# Editing a minibinder against a RelE/ParE family toxin

The target, a type II toxin-antitoxin system RelE/ParE family toxin from Planctomycetales: MTYSVVVTQRAKDDLRHYYAVAAKHAPETATRWLDRFEDALQTLSANPTRCPLAPENDLVVQPIYQLFFGKRAGRYRALFTIDGNQVLVLHIRRGAMDKAAEADLFG

The starting binder, 63 residues long: SVFDGPKDSPEYLADLEQFRRLTQAYIDRRAGDPAKANLVAFLEENYRLIDEQIATSRRALAQ

Predicted structure:
């Protein structure tokens, strides 16, 4: 089954933030980061449940998954849920140490 | 905010202008690549937001 991958406005705002941070510190690497992000999201069109549940899953009843991308130690993760034939990308966060609050996931 | 920083700083404006150049260069390189079309569309919107931030910073520095 092929899923439609939808990026929410909140996740777009997160993307803008992290792209801007990368561009400020290492302009040459910021475009590679964008490519890695896009490539990672494209993988979610197939078998998105292969991804582990996110720590944030214990805060809500809806399954929340995480997809790691980026260089060292999965430095970034996309938080997503599945609704029918759609993958809804909810947030982009730094690693597992930056756990989102319940209000941030859906609000 | 597309780029965090003190709006009345010349260094912030310089950073925004470099960010604009980087974004435009990526768009130009990927414009004909259908695999990157969604990312290019996102960056075109981001580019417009960068221009708004540059205008804001220039007004702040003029005061």
């Amino acid at each position: 089954m092929t899923y439609s991958v939808v990026v929410t406005q909140r996740a777009k705002d997160d993307l803008r933030h992290y792209y801007a941070v990368a561009a400020k510190h290492a302009p040459e690497t910021a475009t590679r980061w964008l490519d890695r992000f896009e490539d990672a999201l494209q993988t979610l069109s197939a078998n998105p449940t292969r991804c582990p549940l996110a720590p944030e899953n214990d805060l809500v009843v809806q399954p929340i998954y995480q997809l790691f991308f980026g260089k060292r130690a999965g430095r970034y993760r996309a938080l997503f849920t599945i609704d029918g034939n759609q993958v809804l990308v909810l947030h982009i966060r730094r690693g597992a140490m930056d756990k989102a609050a319940e209000a941030d996931l859906f609000g | 905010s597309v780029f965090d920083g003190p709006k009345d700083s010349p260094e912030y404006l310089a950073d925004l202008e470099q960010f604009r150049r980087l974004t435009q260069a990526y768009i130009d390189r990927r414009a004909g690549d259908p695999a990157k079309a969604n990312l290019v569309a996102f960056l075109e919107e981001n580019y417009r937001l960068i221009d708004e931030q540059i205008a804001t910073s220039r007004r702040a520095l003029a005061q």

The site is a largely helical target surface running from Lys12 to Gln42, beside a strand. The binder meets it with two helices and a loop. Every structure and binding effect here is a computer prediction, not a measurement. Each candidate is made from the template, the best design so far.

## T23I and L39H

Binder Thr23 in helix 1 hydrogen-bonds to target Tyr19, and binder Leu39 in helix 2 rests against target Leu34 and Glu38. What do T23I and L39H do together?

The modelled interface deteriorates sharply, and no reliable pose emerges. Losing a hydroxyl or placing a polar ring against a leucine could each be responsible.

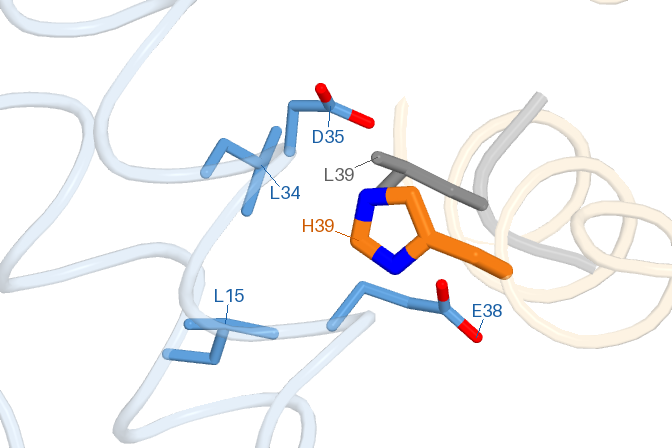
L39H near target Leu15, Leu34, Asp35 and Glu38, with the old side chain gray, the new one orange and target residues blue. Each close-up shows one of several predicted models, with close polar atoms joined by dashes; a bond that most other predictions lack is treated as absent in the text.

## F3Y and K36S

Phe3 in the binder's loop touches target Ala20 and Lys24. Binder Lys36 in helix 2 forms salt bridges with target Asp35 and Asp39 and lies against Glu38. How does F3Y with K36S fare?

This candidate's modelled interface deteriorates greatly, leaving its placement uncertain. Serine cannot keep the salt bridges, although the tyrosine may share the blame.

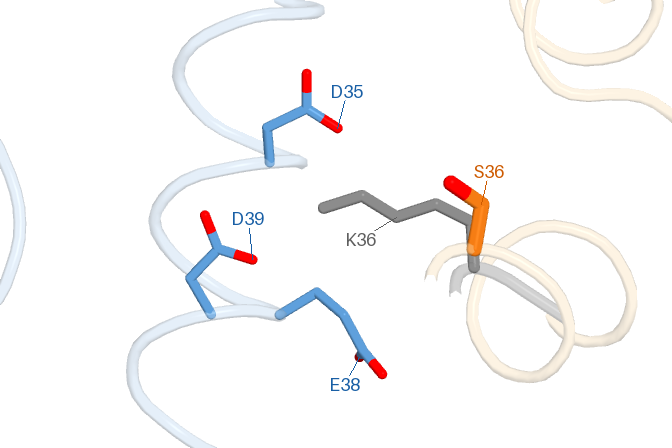
K36S laid onto the earlier design's pose, beside target Asp35, Glu38 and Asp39.

## K36N

What if K36N alone replaces the lysine that pairs with target Asp35 and Asp39?

A large deterioration of the modelled interface follows, with no dependable pose. The starting design, still the template, seems to rely on this long, positive side chain reaching the acidic patch.

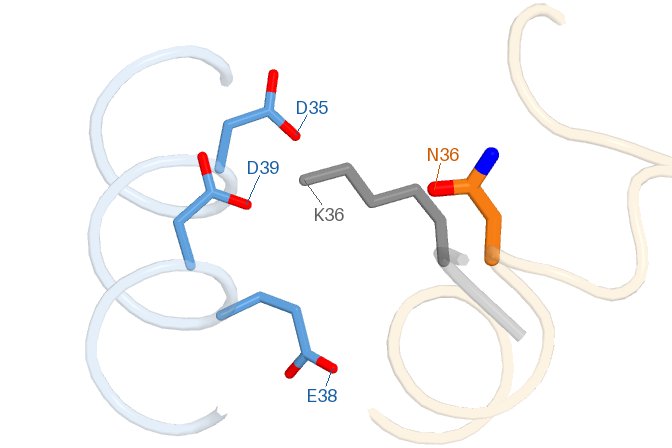
K36N laid onto the earlier design's pose, near target Asp35, Glu38 and Asp39.

## K36S and N46F

Binder Asn46 in helix 2 touches target Arg16. What happens when N46F accompanies K36S, which replaces the lysine facing the target's acidic patch?

The modelled interface improves, and this candidate becomes the template. Binder Ser36 only grazes target Glu38, but binder Phe46 lies against target Arg16 and Tyr19, and binder Glu45 gains a salt bridge to that arginine. The ring's packing plausibly outweighs the lost charge, though the edits are not separated here.

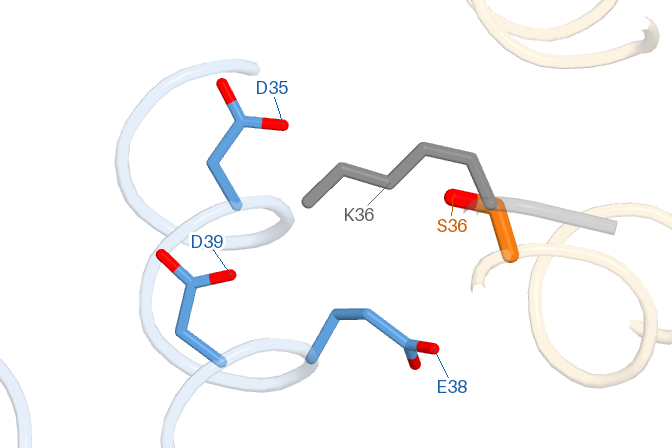
K36S beside target Asp35, Glu38 and Asp39.

## F19L

Binder Phe19 in helix 1 sits against target Tyr19, Ala20 and Ala23. What does F19L bring?

It improves the modelled interface greatly and is carried forward. The leucine keeps target Tyr19 and Ala20. Binder Asp15 now reaches target Lys24, binder Gln18 hydrogen-bonds to the backbone of target Ala23, and the backbone of binder Thr23 bonds to target Tyr19, which binder Leu43 no longer touches. A smaller side chain may let helix 1 settle closer.

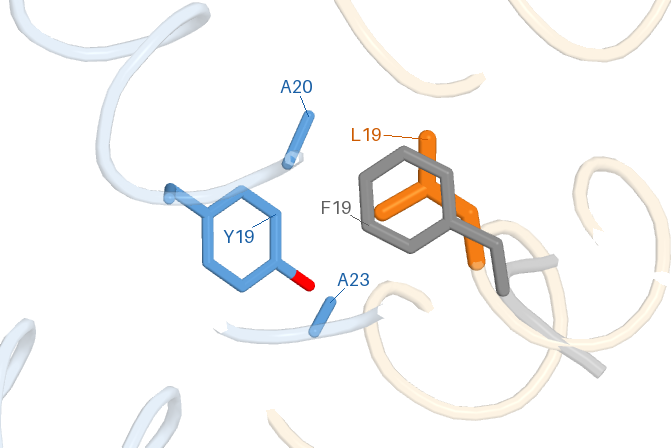
F19L beside target Tyr19, Ala20 and Ala23.

## F3L

In this template, binder Phe3 has no lasting contact with the target. What follows from F3L?

The modelled interface is essentially unchanged, so the template stays. Leucine finds no steady partner either, and binder Val2 loses touch with target Arg16. The ring appears dispensable at this stage.

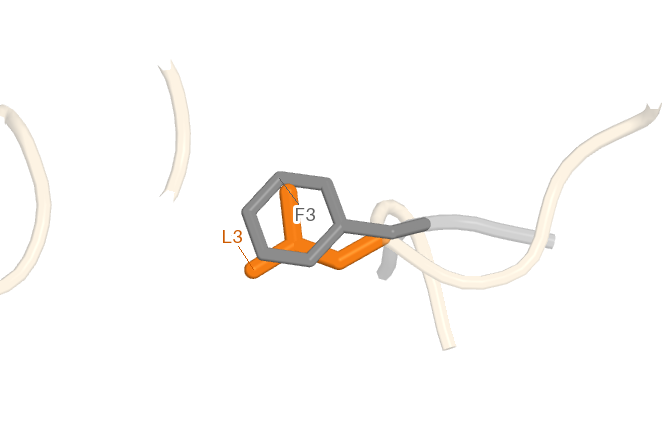
F3L, with no target residue close enough to be drawn.

## L19W

Binder Leu19 rests on target Tyr19 and Ala20. How does L19W compare?

The modelled interface deteriorates severely, and the binder cannot be placed with confidence. Since leucine also beats phenylalanine here, space is probably too tight for large rings.

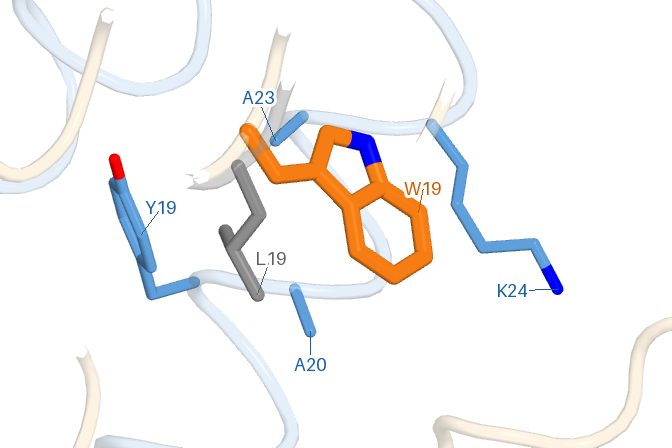
L19W near target Tyr19, Ala20, Ala23 and Lys24.

## Y26I

Binder Tyr26 in helix 1 contacts target Thr31, Leu34 and Asp35, hydrogen-bonding to the aspartate's side chain and backbone. What does Y26I do?

The modelled interface holds about level, and the edit is not kept. Isoleucine touches target Tyr19 instead. Binder Arg30, Leu39 and Leu43 gain contacts with target Glu38, Leu34 and Tyr19 respectively, while binder Asp15, Gln18 and Arg29 lose contacts with target Lys24, Ala23 and Asp35. These changes may cancel out.

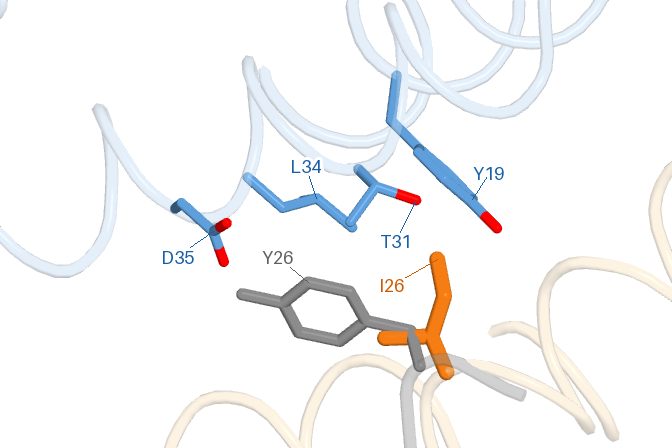
Y26I among target Tyr19, Thr31, Leu34 and Asp35.

## S36K and F46N

Binder Ser36 skims target Glu38 and Gln42, while binder Phe46 leans on target Arg16 and Tyr19. What if S36K and F46N restore the starting residues?

The pair makes the modelled interface deteriorate markedly. Lysine regains its salt bridges to target Asp35 and Asp39, and asparagine touches target Arg16 and Tyr19, hydrogen-bonding to the arginine. But the pose shifts: binder Phe3 and Leu22 gain contacts, while binder Asp15 and Gln18 lose their hold on target Lys24 and Ala23. The polar bonds apparently cannot compensate for the lost ring and altered seating.

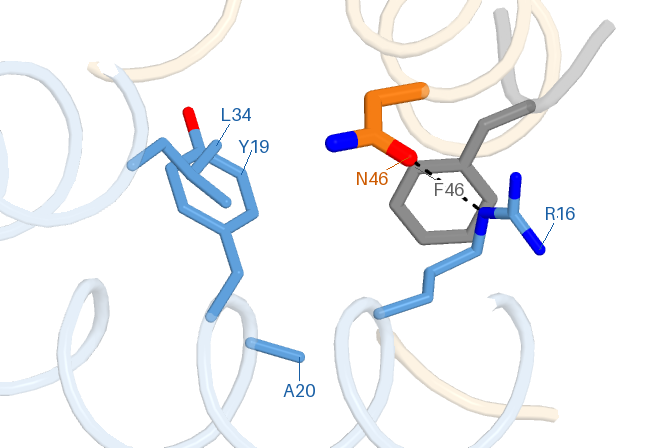
F46N near target Arg16, Tyr19, Ala20 and Leu34.

## Y26S and E45Y

Binder Tyr26 meets target Thr31, Leu34 and Asp35, and binder Glu45 in helix 2 pairs with target Arg16. How does a candidate with Y26S and E45Y fare?

Its modelled interface deteriorates steeply, with no trustworthy pose. Serine may lack the bulk that tyrosine and isoleucine supply, or the lost salt bridge may matter, or both.

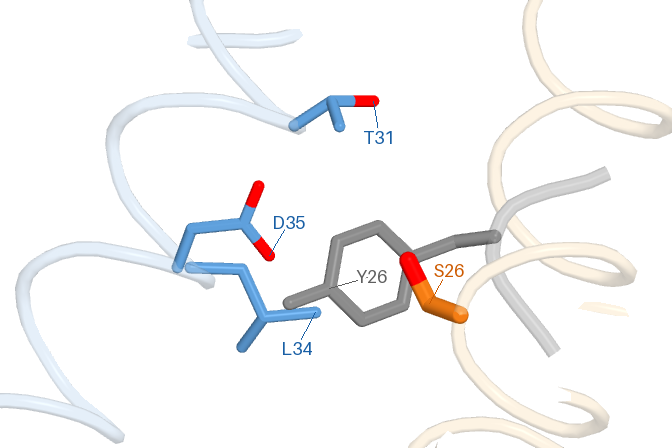
Y26S beside target Thr31, Leu34 and Asp35.

## L22Y and R30E

In helix 1, binder Leu22 nestles among target Tyr19, Ala23, Pro27 and Thr31, and binder Arg30 forms a salt bridge with target Asp35. What comes of L22Y with R30E?

The modelled interface deteriorates heavily, and no clear placement is found. Crowding by tyrosine and repulsion between glutamate and target Asp35 are both plausible causes.

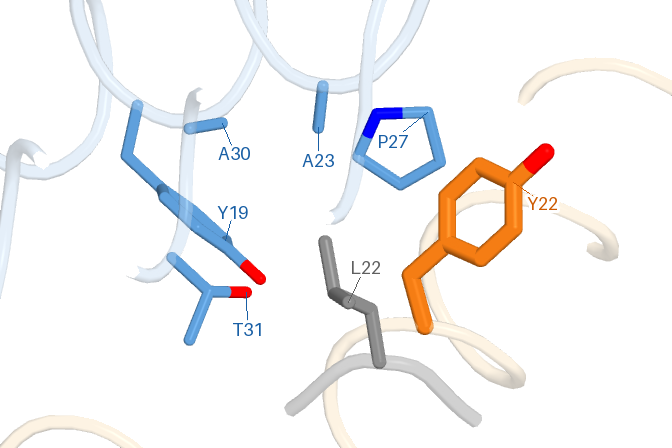
L22Y among target Tyr19, Ala23, Pro27, Ala30 and Thr31.

## F46D

Binder Phe46 lies against target Arg16 and Tyr19. What happens when F46D puts a negative charge there?

The result is a large deterioration in the modelled interface. Aspartate forms a salt bridge with target Arg16 but leaves Tyr19, and binder Val2 loses contact with that arginine. Broad packing seems worth more here than a charge pair.

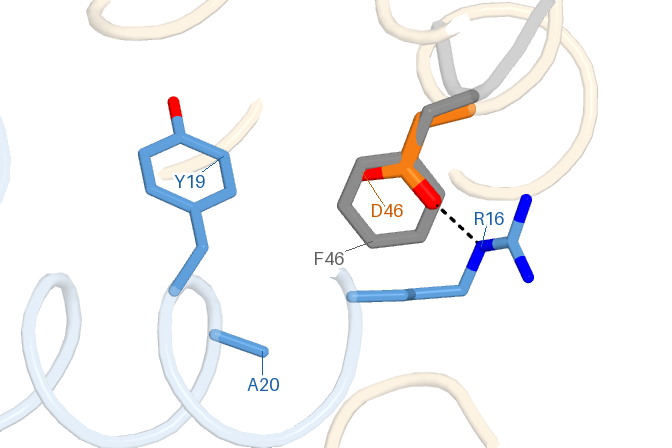
F46D beside target Arg16, Tyr19 and Ala20.

## V2F

Val2 in the binder's loop touches target Arg16 and Ala20. What does V2F change?

The modelled interface deteriorates. Phenylalanine keeps target Arg16 but loses Ala20, suggesting that compact valine fits this surface better.

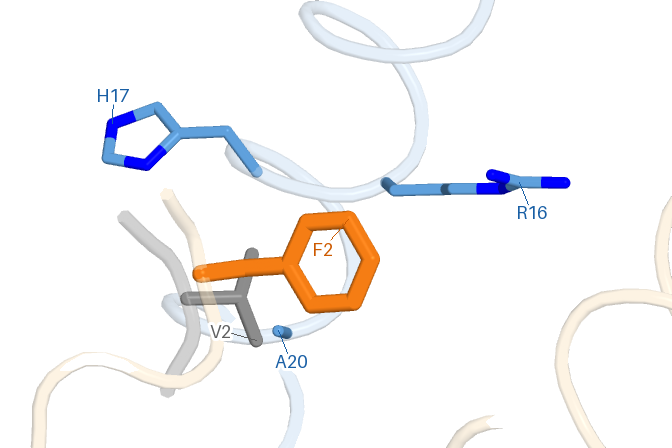
V2F near target Arg16, His17 and Ala20.

## F42M

Binder Phe42 in helix 2 contacts target Lys12, Leu15 and Arg16. How does F42M fare?

The modelled interface improves substantially, making this the new template. Methionine keeps target Lys12 and Leu15 and trades Arg16 for Val7 on the strand, while binder Glu45 adds a salt bridge to target Lys12. A flexible chain probably reaches where the rigid ring cannot.

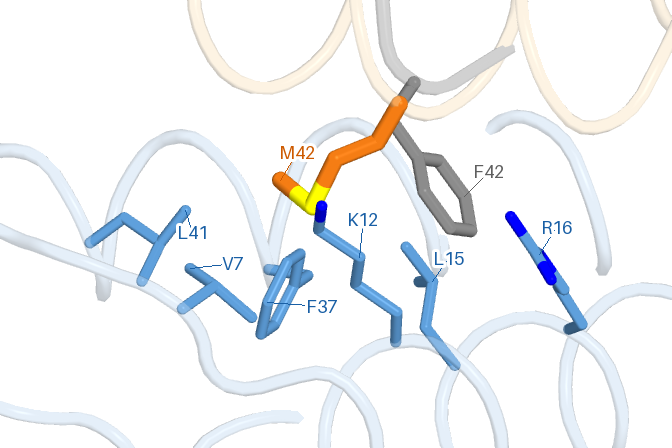
F42M among target Val7, Lys12, Leu15, Arg16, Phe37 and Leu41.

## F46D alongside Met42

Binder Phe46 still rests on target Arg16 and Tyr19. What does F46D do with binder Met42 in place?

Once more, the modelled interface deteriorates sharply. Aspartate pairs with target Arg16, which binder Phe3 now also touches, but gives up target Tyr19. The preference for the ring appears to hold in both settings.

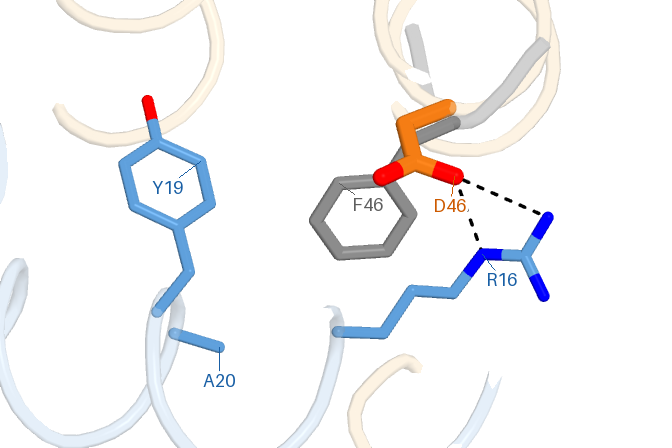
F46D near target Arg16, Tyr19 and Ala20.

## Q18N

Binder Gln18 in helix 1 hydrogen-bonds to the backbone of target Ala23. What is the effect of Q18N?

Little changes in the quality of the modelled interface, and the template stays. The shorter asparagine makes no persistent contact, so this bond probably contributes little.

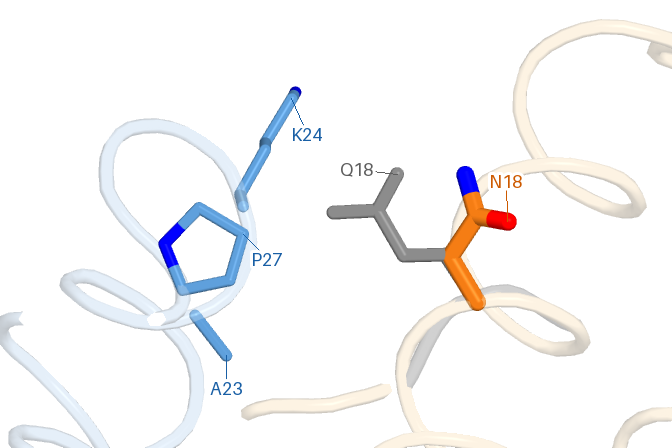
Q18N near target Ala23, Lys24 and Pro27.

## The design with F19L, K36S, F42M and N46F

The best design has a confidently modelled interface, greatly improved over the start: SVFDGPKDSPEYLADLEQLRRLTQAYIDRRAGDPASANLVAMLEEFYRLIDEQIATSRRALAQ

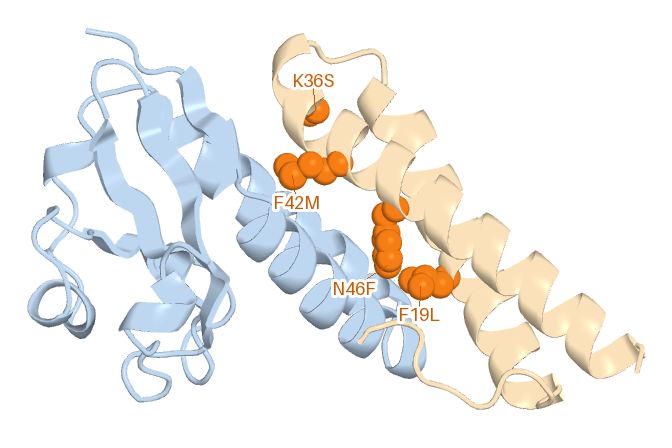
The whole final complex, with the target pale blue, the binder pale orange and side chains that differ from the start as orange spheres.

## What this target wants

The predictions favor nonpolar side chains sized to their places: binder Leu19 against target Tyr19 and Ala20, flexible binder Met42 against target Val7, Lys12 and Leu15, aromatic binder Phe46 across target Arg16 and Tyr19, and compact Val2 in the binder's loop. Binder Leu22, Leu39 and Leu43 extend this packing, though none is edited alone, and binder position 26 accepts tyrosine or isoleucine.

Complementary charges surround the packing: binder Glu45 meets target Lys12 and Arg16, binder Asp15 meets target Lys24, and binder Arg29 and Arg30 meet target Asp35.

In the binder, the predictions disfavor large rings at positions 2 and 19, aspartate at 46 even with its salt bridge, and removing Lys36 without Phe46 in place.